The target was ADP-ribose pyrophosphatase from Lactovum miscens.

Target sequence: MNFTERTVSSKEIFKGKIIEVKVDTVELPNGLGQQTRELVFHPGGISVLAITDEDKVILERQFRKPLEKMIYEVPAGKLEEGEYSNLENAVLRELEEETDYHASHLKKIHEFYVSPGISNEVNILFEARGLTKVQNAKPADIGELIEVIEMTFDEVQKLIAQGEIQDAKTLIALQYWELIRLRSK

Starting minibinder sequence: MTTEELWEENKRIRKELYKANTVENYEAALAQLAELIEAAKGDPEVRQAVRDLYRLWSAWLERFKERNR

Structure prediction before any mutation:
Amino acid sequence: MNFTERTVSSKEIFKGKIIEVKVDTVELPNGLGQQTRELVFHPGGISVLAITDEDKVILERQFRKPLEKMIYEVPAGKLEEGEYSNLENAVLRELEEETDYHASHLKKIHEFYVSPGISNEVNILFEARGLTKVQNAKPADIGELIEVIEMTFDEVQKLIAQGEIQDAKTLIALQYWELIRLRSK
Amino acid sequence: MTTEELWEENKRIRKELYKANTVENYEAALAQLAELIEAAKGDPEVRQAVRDLYRLWSAWLERFKERNR
């Protein structure tokens, strides 16, 4: 059975620096008529479960304007032009720029859509190990807006239990961390 | 070169490393780091930082070769 909804017409509602919003009129399959679909297009991003040799995860706290509050997240960033052909270097870039860590080992964990009912936004989650500090001239000072924190597994589990971890990619990463710890027992 | 110019060159080369997707691209960027190490001989702090970066990314290139042979 074909479930495809063919676009009959498309209206651009907004085109910004990061997202584009359209409203499509679509033909439903099997003669069921037409409907509208509100669509958000986003370039996607990477995220990193970075574990130090001391068995601590690197988390960040930052203010998220749509939520109007500070939130805990794993290091993450939008994919830039051309980076889909070399995701590992994109991960190294984000990790080095945000945390000053280089990773000697990367492993792709998951690739998932964030909210597929309205958006094509994809997130690609990596595990990073073998972390070494790199010395750099500091970039433009966005570090005052992002707090970098290293936490033990137990500290993170307390935050999860208290409902303080509310970011989807971060929960996925931390649950993966718990899973691999259980498997190694 | 001044300390500031050395750090800016280091940043430029790091961007080339981040964009590398072939052995040739990595090798070209690493060769530039090697030149920067020599240019930084009068600035021990910068020189050491660039040497560390060269070592880490050389190891990364060897792992890249292994994964893509």

All structures and effects described here were computed, not measured by experiment.

Trp7His+Trp57Phe appeared highly detrimental to predicted binding. In the parent, Trp7 on helix 1 lay against the target's Gln135–Ala137 loop, while Trp57 on helix 3 touched target Leu92 and His102 and hydrogen-bonded to Glu96. The variant could not be placed reliably. Both replacements are smaller, and phenylalanine lacks the indole NH, so lost surface and bonding may have contributed.

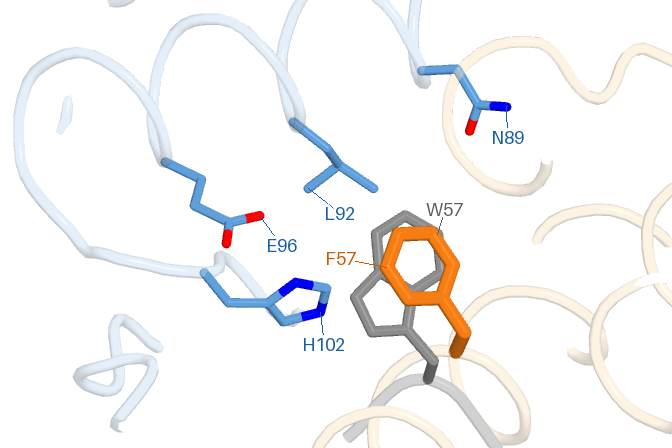
Trp57Phe near target Leu92, Glu96 and His102, with the old side chain gray, the new one orange and target residues blue. Each close-up shows one of several predicted models, with close polar atoms joined by dashes; the discussion ignores those that don't recur across predictions.

The Ala20Leu+Leu56Arg mutations severely compromised predicted affinity, leaving no dependable binding mode. The backbone of binder loop residue Ala20 had hydrogen-bonded to target Asn86 and Asn89, and Leu56 on helix 3 had rested on target strand residues His102 and Thr132. Leucine may have crowded the loop, or arginine may have suited that nonpolar contact poorly.

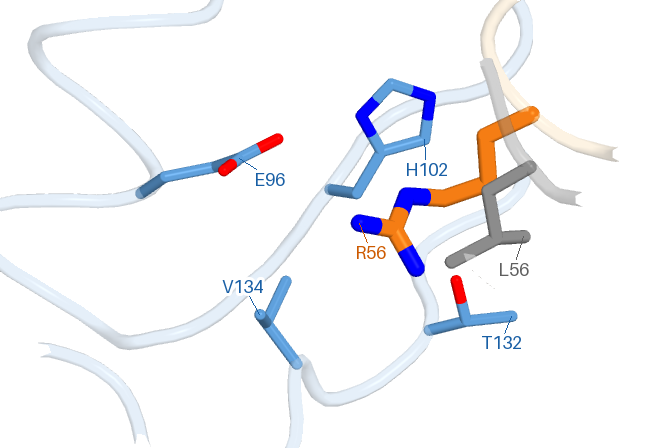
Leu56Arg near target His102 and Thr132.

Much weaker binding was computed for Leu17Gly+Tyr18Met, whose position on the target became uncertain. Both original helix 1 residues had made backbone hydrogen bonds to target Asn89, and Tyr18 had also touched target Arg93 and bonded to Glu96. Methionine lacks tyrosine's hydroxyl, and glycine could have loosened the helix.

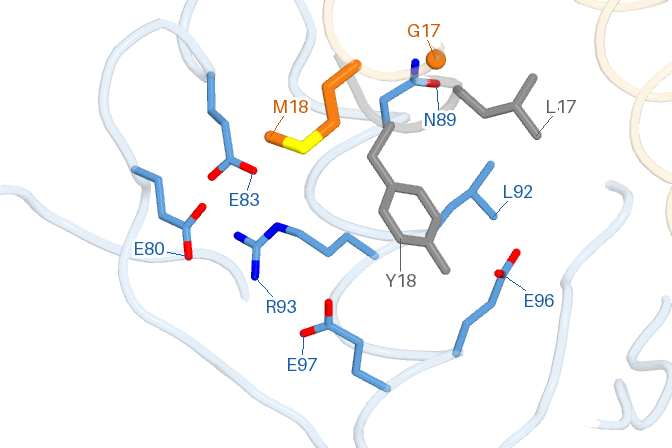
Leu17Gly+Tyr18Met, overlaid on the parent's pose, near target Asn89, Arg93 and Glu96.

The predicted binding of Lys19Asn+Ala20Leu was judged far worse than the parent's, and no convincing complex emerged. Binder Lys19, late in helix 1, had made no lasting contact. The recurrence of Ala20Leu suggested that bulk disturbed the backbone bonds to target Asn86 and Asn89, although that edit was not isolated.

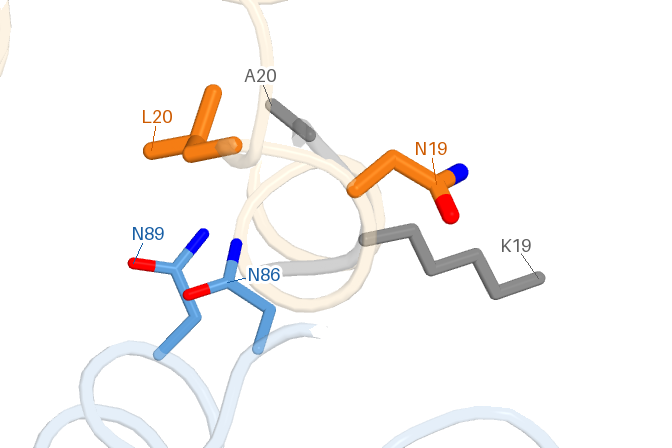
Lys19Asn+Ala20Leu, overlaid on the parent's pose, near target Asn86 and Asn89.

Leu17Val+Lys19Asn appeared very harmful to modelled binding, with no settled placement. Neither binder side chain had made a steady contact, so direct losses did not explain this. Valine and asparagine both form helices less readily and may have shifted the backbone that bonded to target Asn89.

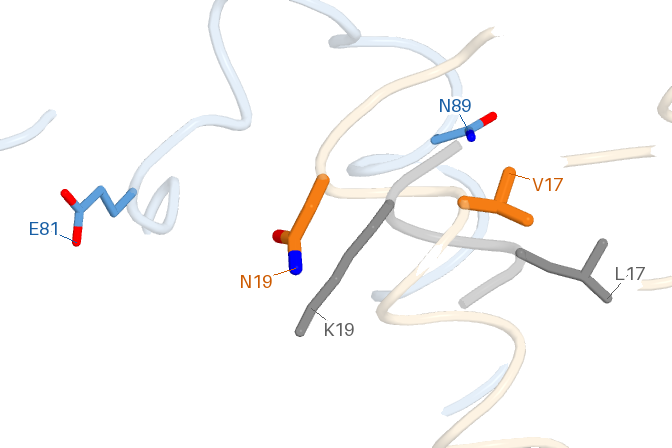
Leu17Val+Lys19Asn, overlaid on the parent's pose, near target Glu81 and Asn89.

The Ala20Leu+Arg67Tyr mutations sharply reduced expected affinity, and the complex was again poorly defined. Arg67, at the end of binder helix 3, had formed a salt bridge with target Glu88, which neutral tyrosine cannot reproduce. Possible crowding at binder position 20 remained an alternative explanation.

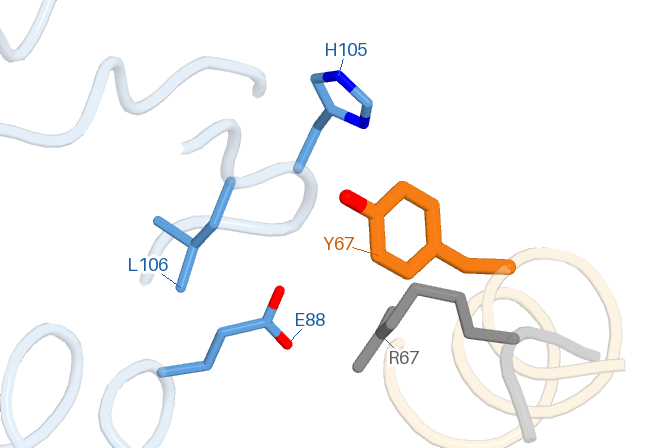
Arg67Tyr near target Glu88, His105 and Leu106.

Much tighter binding was computed for Asn10Tyr+Trp60Gln, which became the parent. On helix 1, Asn10 had made no steady contact, whereas the longer tyrosine hydrogen-bonded to the backbone of target Gln135. On helix 3, Trp60 had touched target Glu88, Leu92, Ser104 and Leu106 and bonded to Asn89. Glutamine kept the Leu92 contact and bonded to Glu88, suggesting that a slimmer polar residue suited this acidic neighbor.

Elsewhere, binder Lys11, Asn21 and Tyr26 gained contacts with target Ala137, Ser85 and Asn86, respectively, while binder Trp7 and Arg63 lost those with target Asn136 and His105. Neither edit could be credited alone.

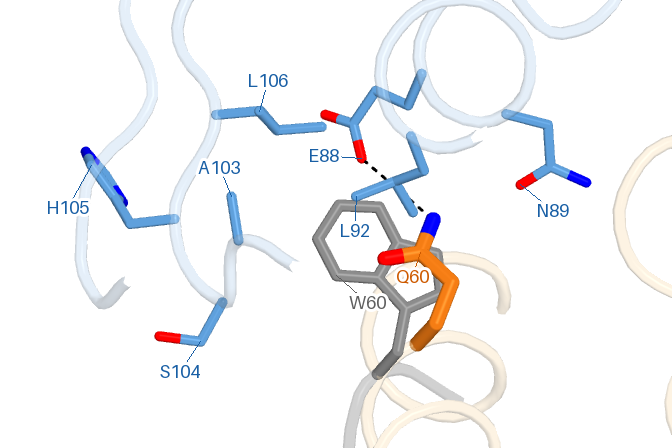
Trp60Gln near target Glu88, Asn89 and Leu92.

Against this new parent, the predicted binding of Phe64Asn+Arg67Gln was judged far worse. On helix 3, Phe64 had rested on target Asn86, and Arg67 had hydrogen-bonded to that residue and paired with Glu88. Both shorter replacements only grazed target Glu88. Removing the ring and the positive charge probably released this end of the helix.

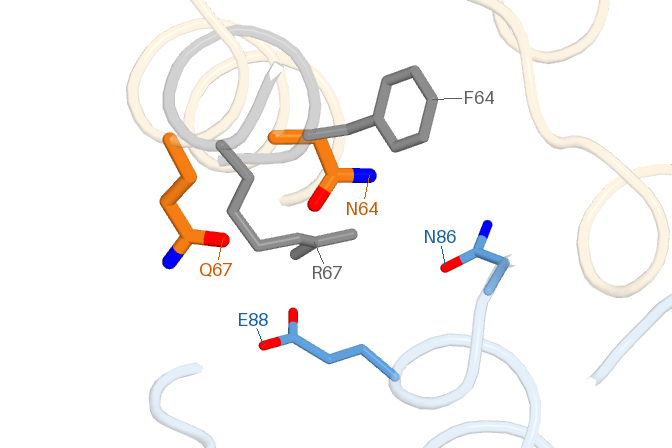
Phe64Asn+Arg67Gln near target Asn86 and Glu88.

Tyr10Phe+Gln60Arg appeared detrimental to predicted binding. Lacking the hydroxyl, binder Phe10 lost the hydrogen bond to target Gln135 and scarcely reached it. Binder Arg60 retained the contact with target Leu92, formed a salt bridge with Glu88 and bonded to Asn89. However, binder Arg14 lost its links to target Glu96 and Gln135, and binder Asn21 its bond to Ser85. These losses apparently outweighed the new charge pair.

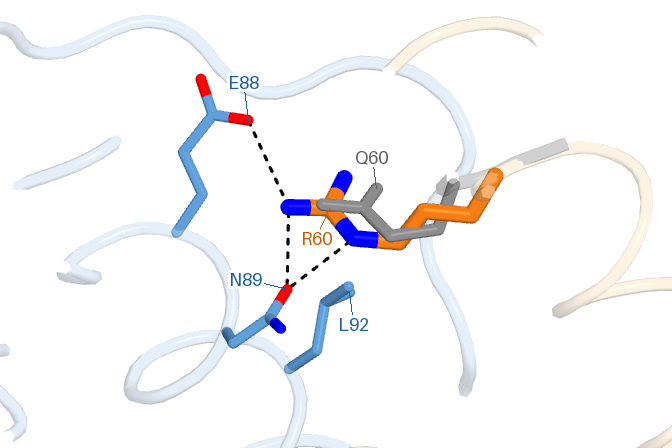
Gln60Arg near target Glu88, Asn89 and Leu92.

The Leu17Lys+Phe64His mutations greatly compromised predicted affinity and gave no trustworthy placement. Binder Leu17 had bonded to target Asn89 through its backbone, which lysine could also do, so that contact offered little explanation. Leucine may have supported the local fold, and histidine may have covered target Asn86 less well than phenylalanine.

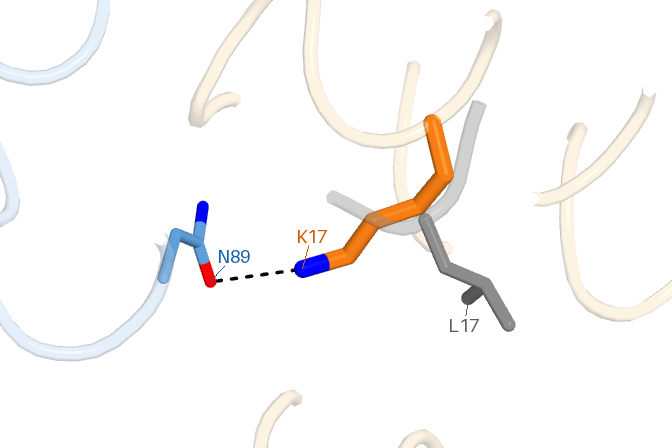
Leu17Lys near target Asn89.

Far weaker binding was computed for Glu8Ala+Arg14Glu, without a well-defined complex. On helix 1, Glu8 had no steady partner, but Arg14 had formed a salt bridge with target Glu96 and bonded to the Gln135 backbone. Charge reversal would replace attraction to Glu96 with repulsion, making it the likelier cause.

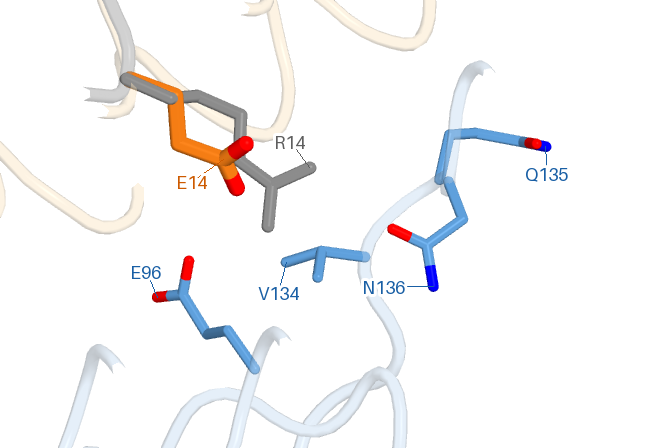
Arg14Glu, overlaid on the parent's pose, near target Glu96 and Gln135.

The modelled binding of Tyr26Trp+Leu56Tyr was judged far worse, and its orientation was unresolved. Tyr26 on helix 2 had hydrogen-bonded to target Asn86 and Asn89, an arrangement that tryptophan would struggle to copy. Like arginine earlier, tyrosine at binder position 56 may have been too large for leucine's place against target His102 and Thr132.

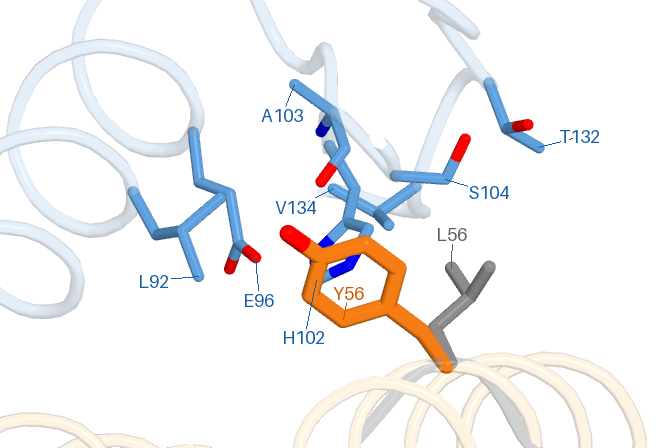
Leu56Tyr, overlaid on the parent's pose, near target His102 and Thr132.

Trp7Phe+Arg14Gln appeared strongly detrimental to expected binding. Binder Phe7 touched target Gln135 instead of Ala137. Binder Gln14 replaced the salt bridge to target Glu96 with a neutral hydrogen bond, and its backbone partner shifted from Gln135 to Ala137. Binder Gln60 gained bonds to target His102 and Ala103, but binder Trp57 lost hold of target Glu96 and binder Tyr18 of Glu97. The pattern again suggested that this acidic patch favored a positive charge.

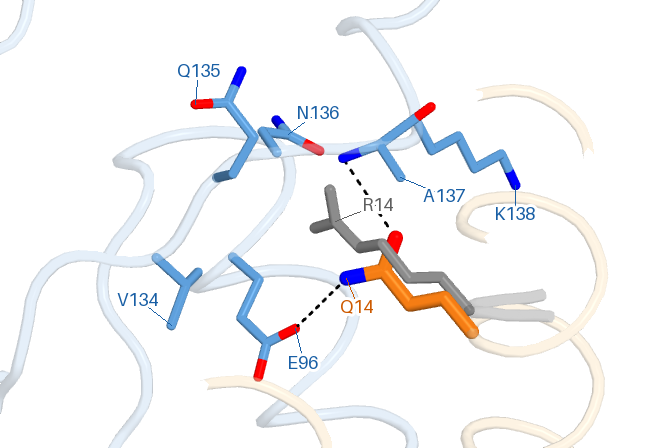
Arg14Gln near target Glu96, Gln135 and Ala137.

The Gln32Leu+Leu53Tyr mutations boosted predicted affinity and were carried into the parent. Position 32 on helix 2 made no steady contact before or after. On helix 3, Leu53 had only brushed target Glu96, whereas tyrosine hydrogen-bonded to it and lay against both it and Val134. The added reach and hydroxyl plausibly explained the gain, although the edits were not tested separately.

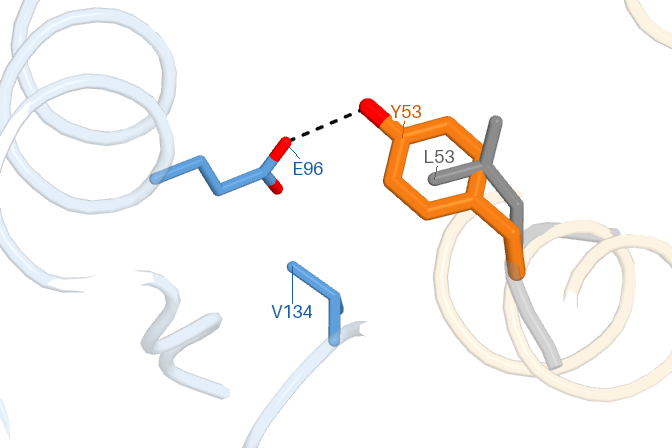
Leu53Tyr near target Glu96 and Val134.

Much weaker binding was computed for Glu45Ser+Ala49Lys, both on helix 3. Glu45 had hydrogen-bonded to target Gln135, but the shorter serine made no steady contact. Lys49 touched Gln135 as alanine had, yet binder Trp7 and Tyr10 lost their contacts with it, and binder Tyr18 its contact with target Glu97. The lost bond or lysine's bulk may have unsettled the fit around the target loop.

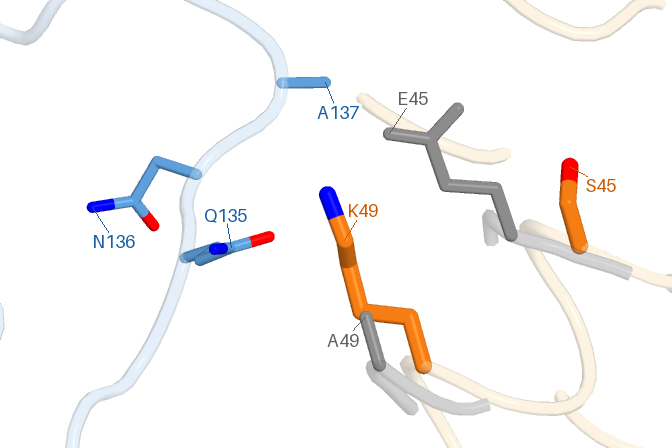
Glu45Ser+Ala49Lys near target Gln135, Asn136 and Ala137.

The best design overall carried Asn10Tyr+Gln32Leu+Leu53Tyr+Trp60Gln. It was predicted to bind far better than the starting design, through a confidently modelled interface.

Final minibinder sequence: MTTEELWEEYKRIRKELYKANTVENYEAALALLAELIEAAKGDPEVRQAVRDYYRLWSAQLERFKERNR

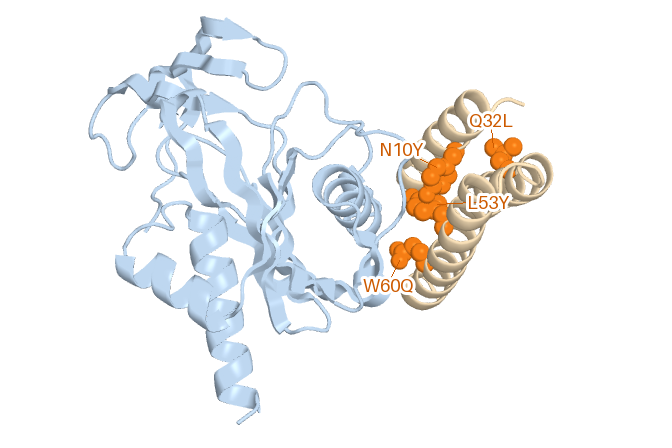
The final complex, with the target pale blue, the binder pale orange and side chains differing from the start as orange spheres.

Although paired edits left individual contributions uncertain, the predictions favored surrounding target Glu96 with a positive charge and aromatic hydrogen-bond donors, supplied by binder Arg14, Tyr18, Tyr53 and Trp57. At the target's Gln135 loop, they favored binder Trp7 for packing, Tyr10 and Glu45 for hydrogen bonds, and a small residue at position 49. Target Asn86 and Asn89 were best met by the binder's Leu17–Ala20 backbone, the Tyr26 hydroxyl and the Phe64 ring. Target Glu88 was well served by binder Gln60 and positively charged Arg67, and target His102 and Thr132 by the compact, nonpolar binder Leu56.

The predictions disfavored variants that removed either arginine's charge, shrank Trp7 or Trp57, enlarged binder positions 20, 49 or 56, or replaced Leu17 or Phe64. Both improved variants had introduced a tyrosine where the binder previously made little contact, adding a hydrogen bond while retaining the charge pairs with target Glu88 and Glu96.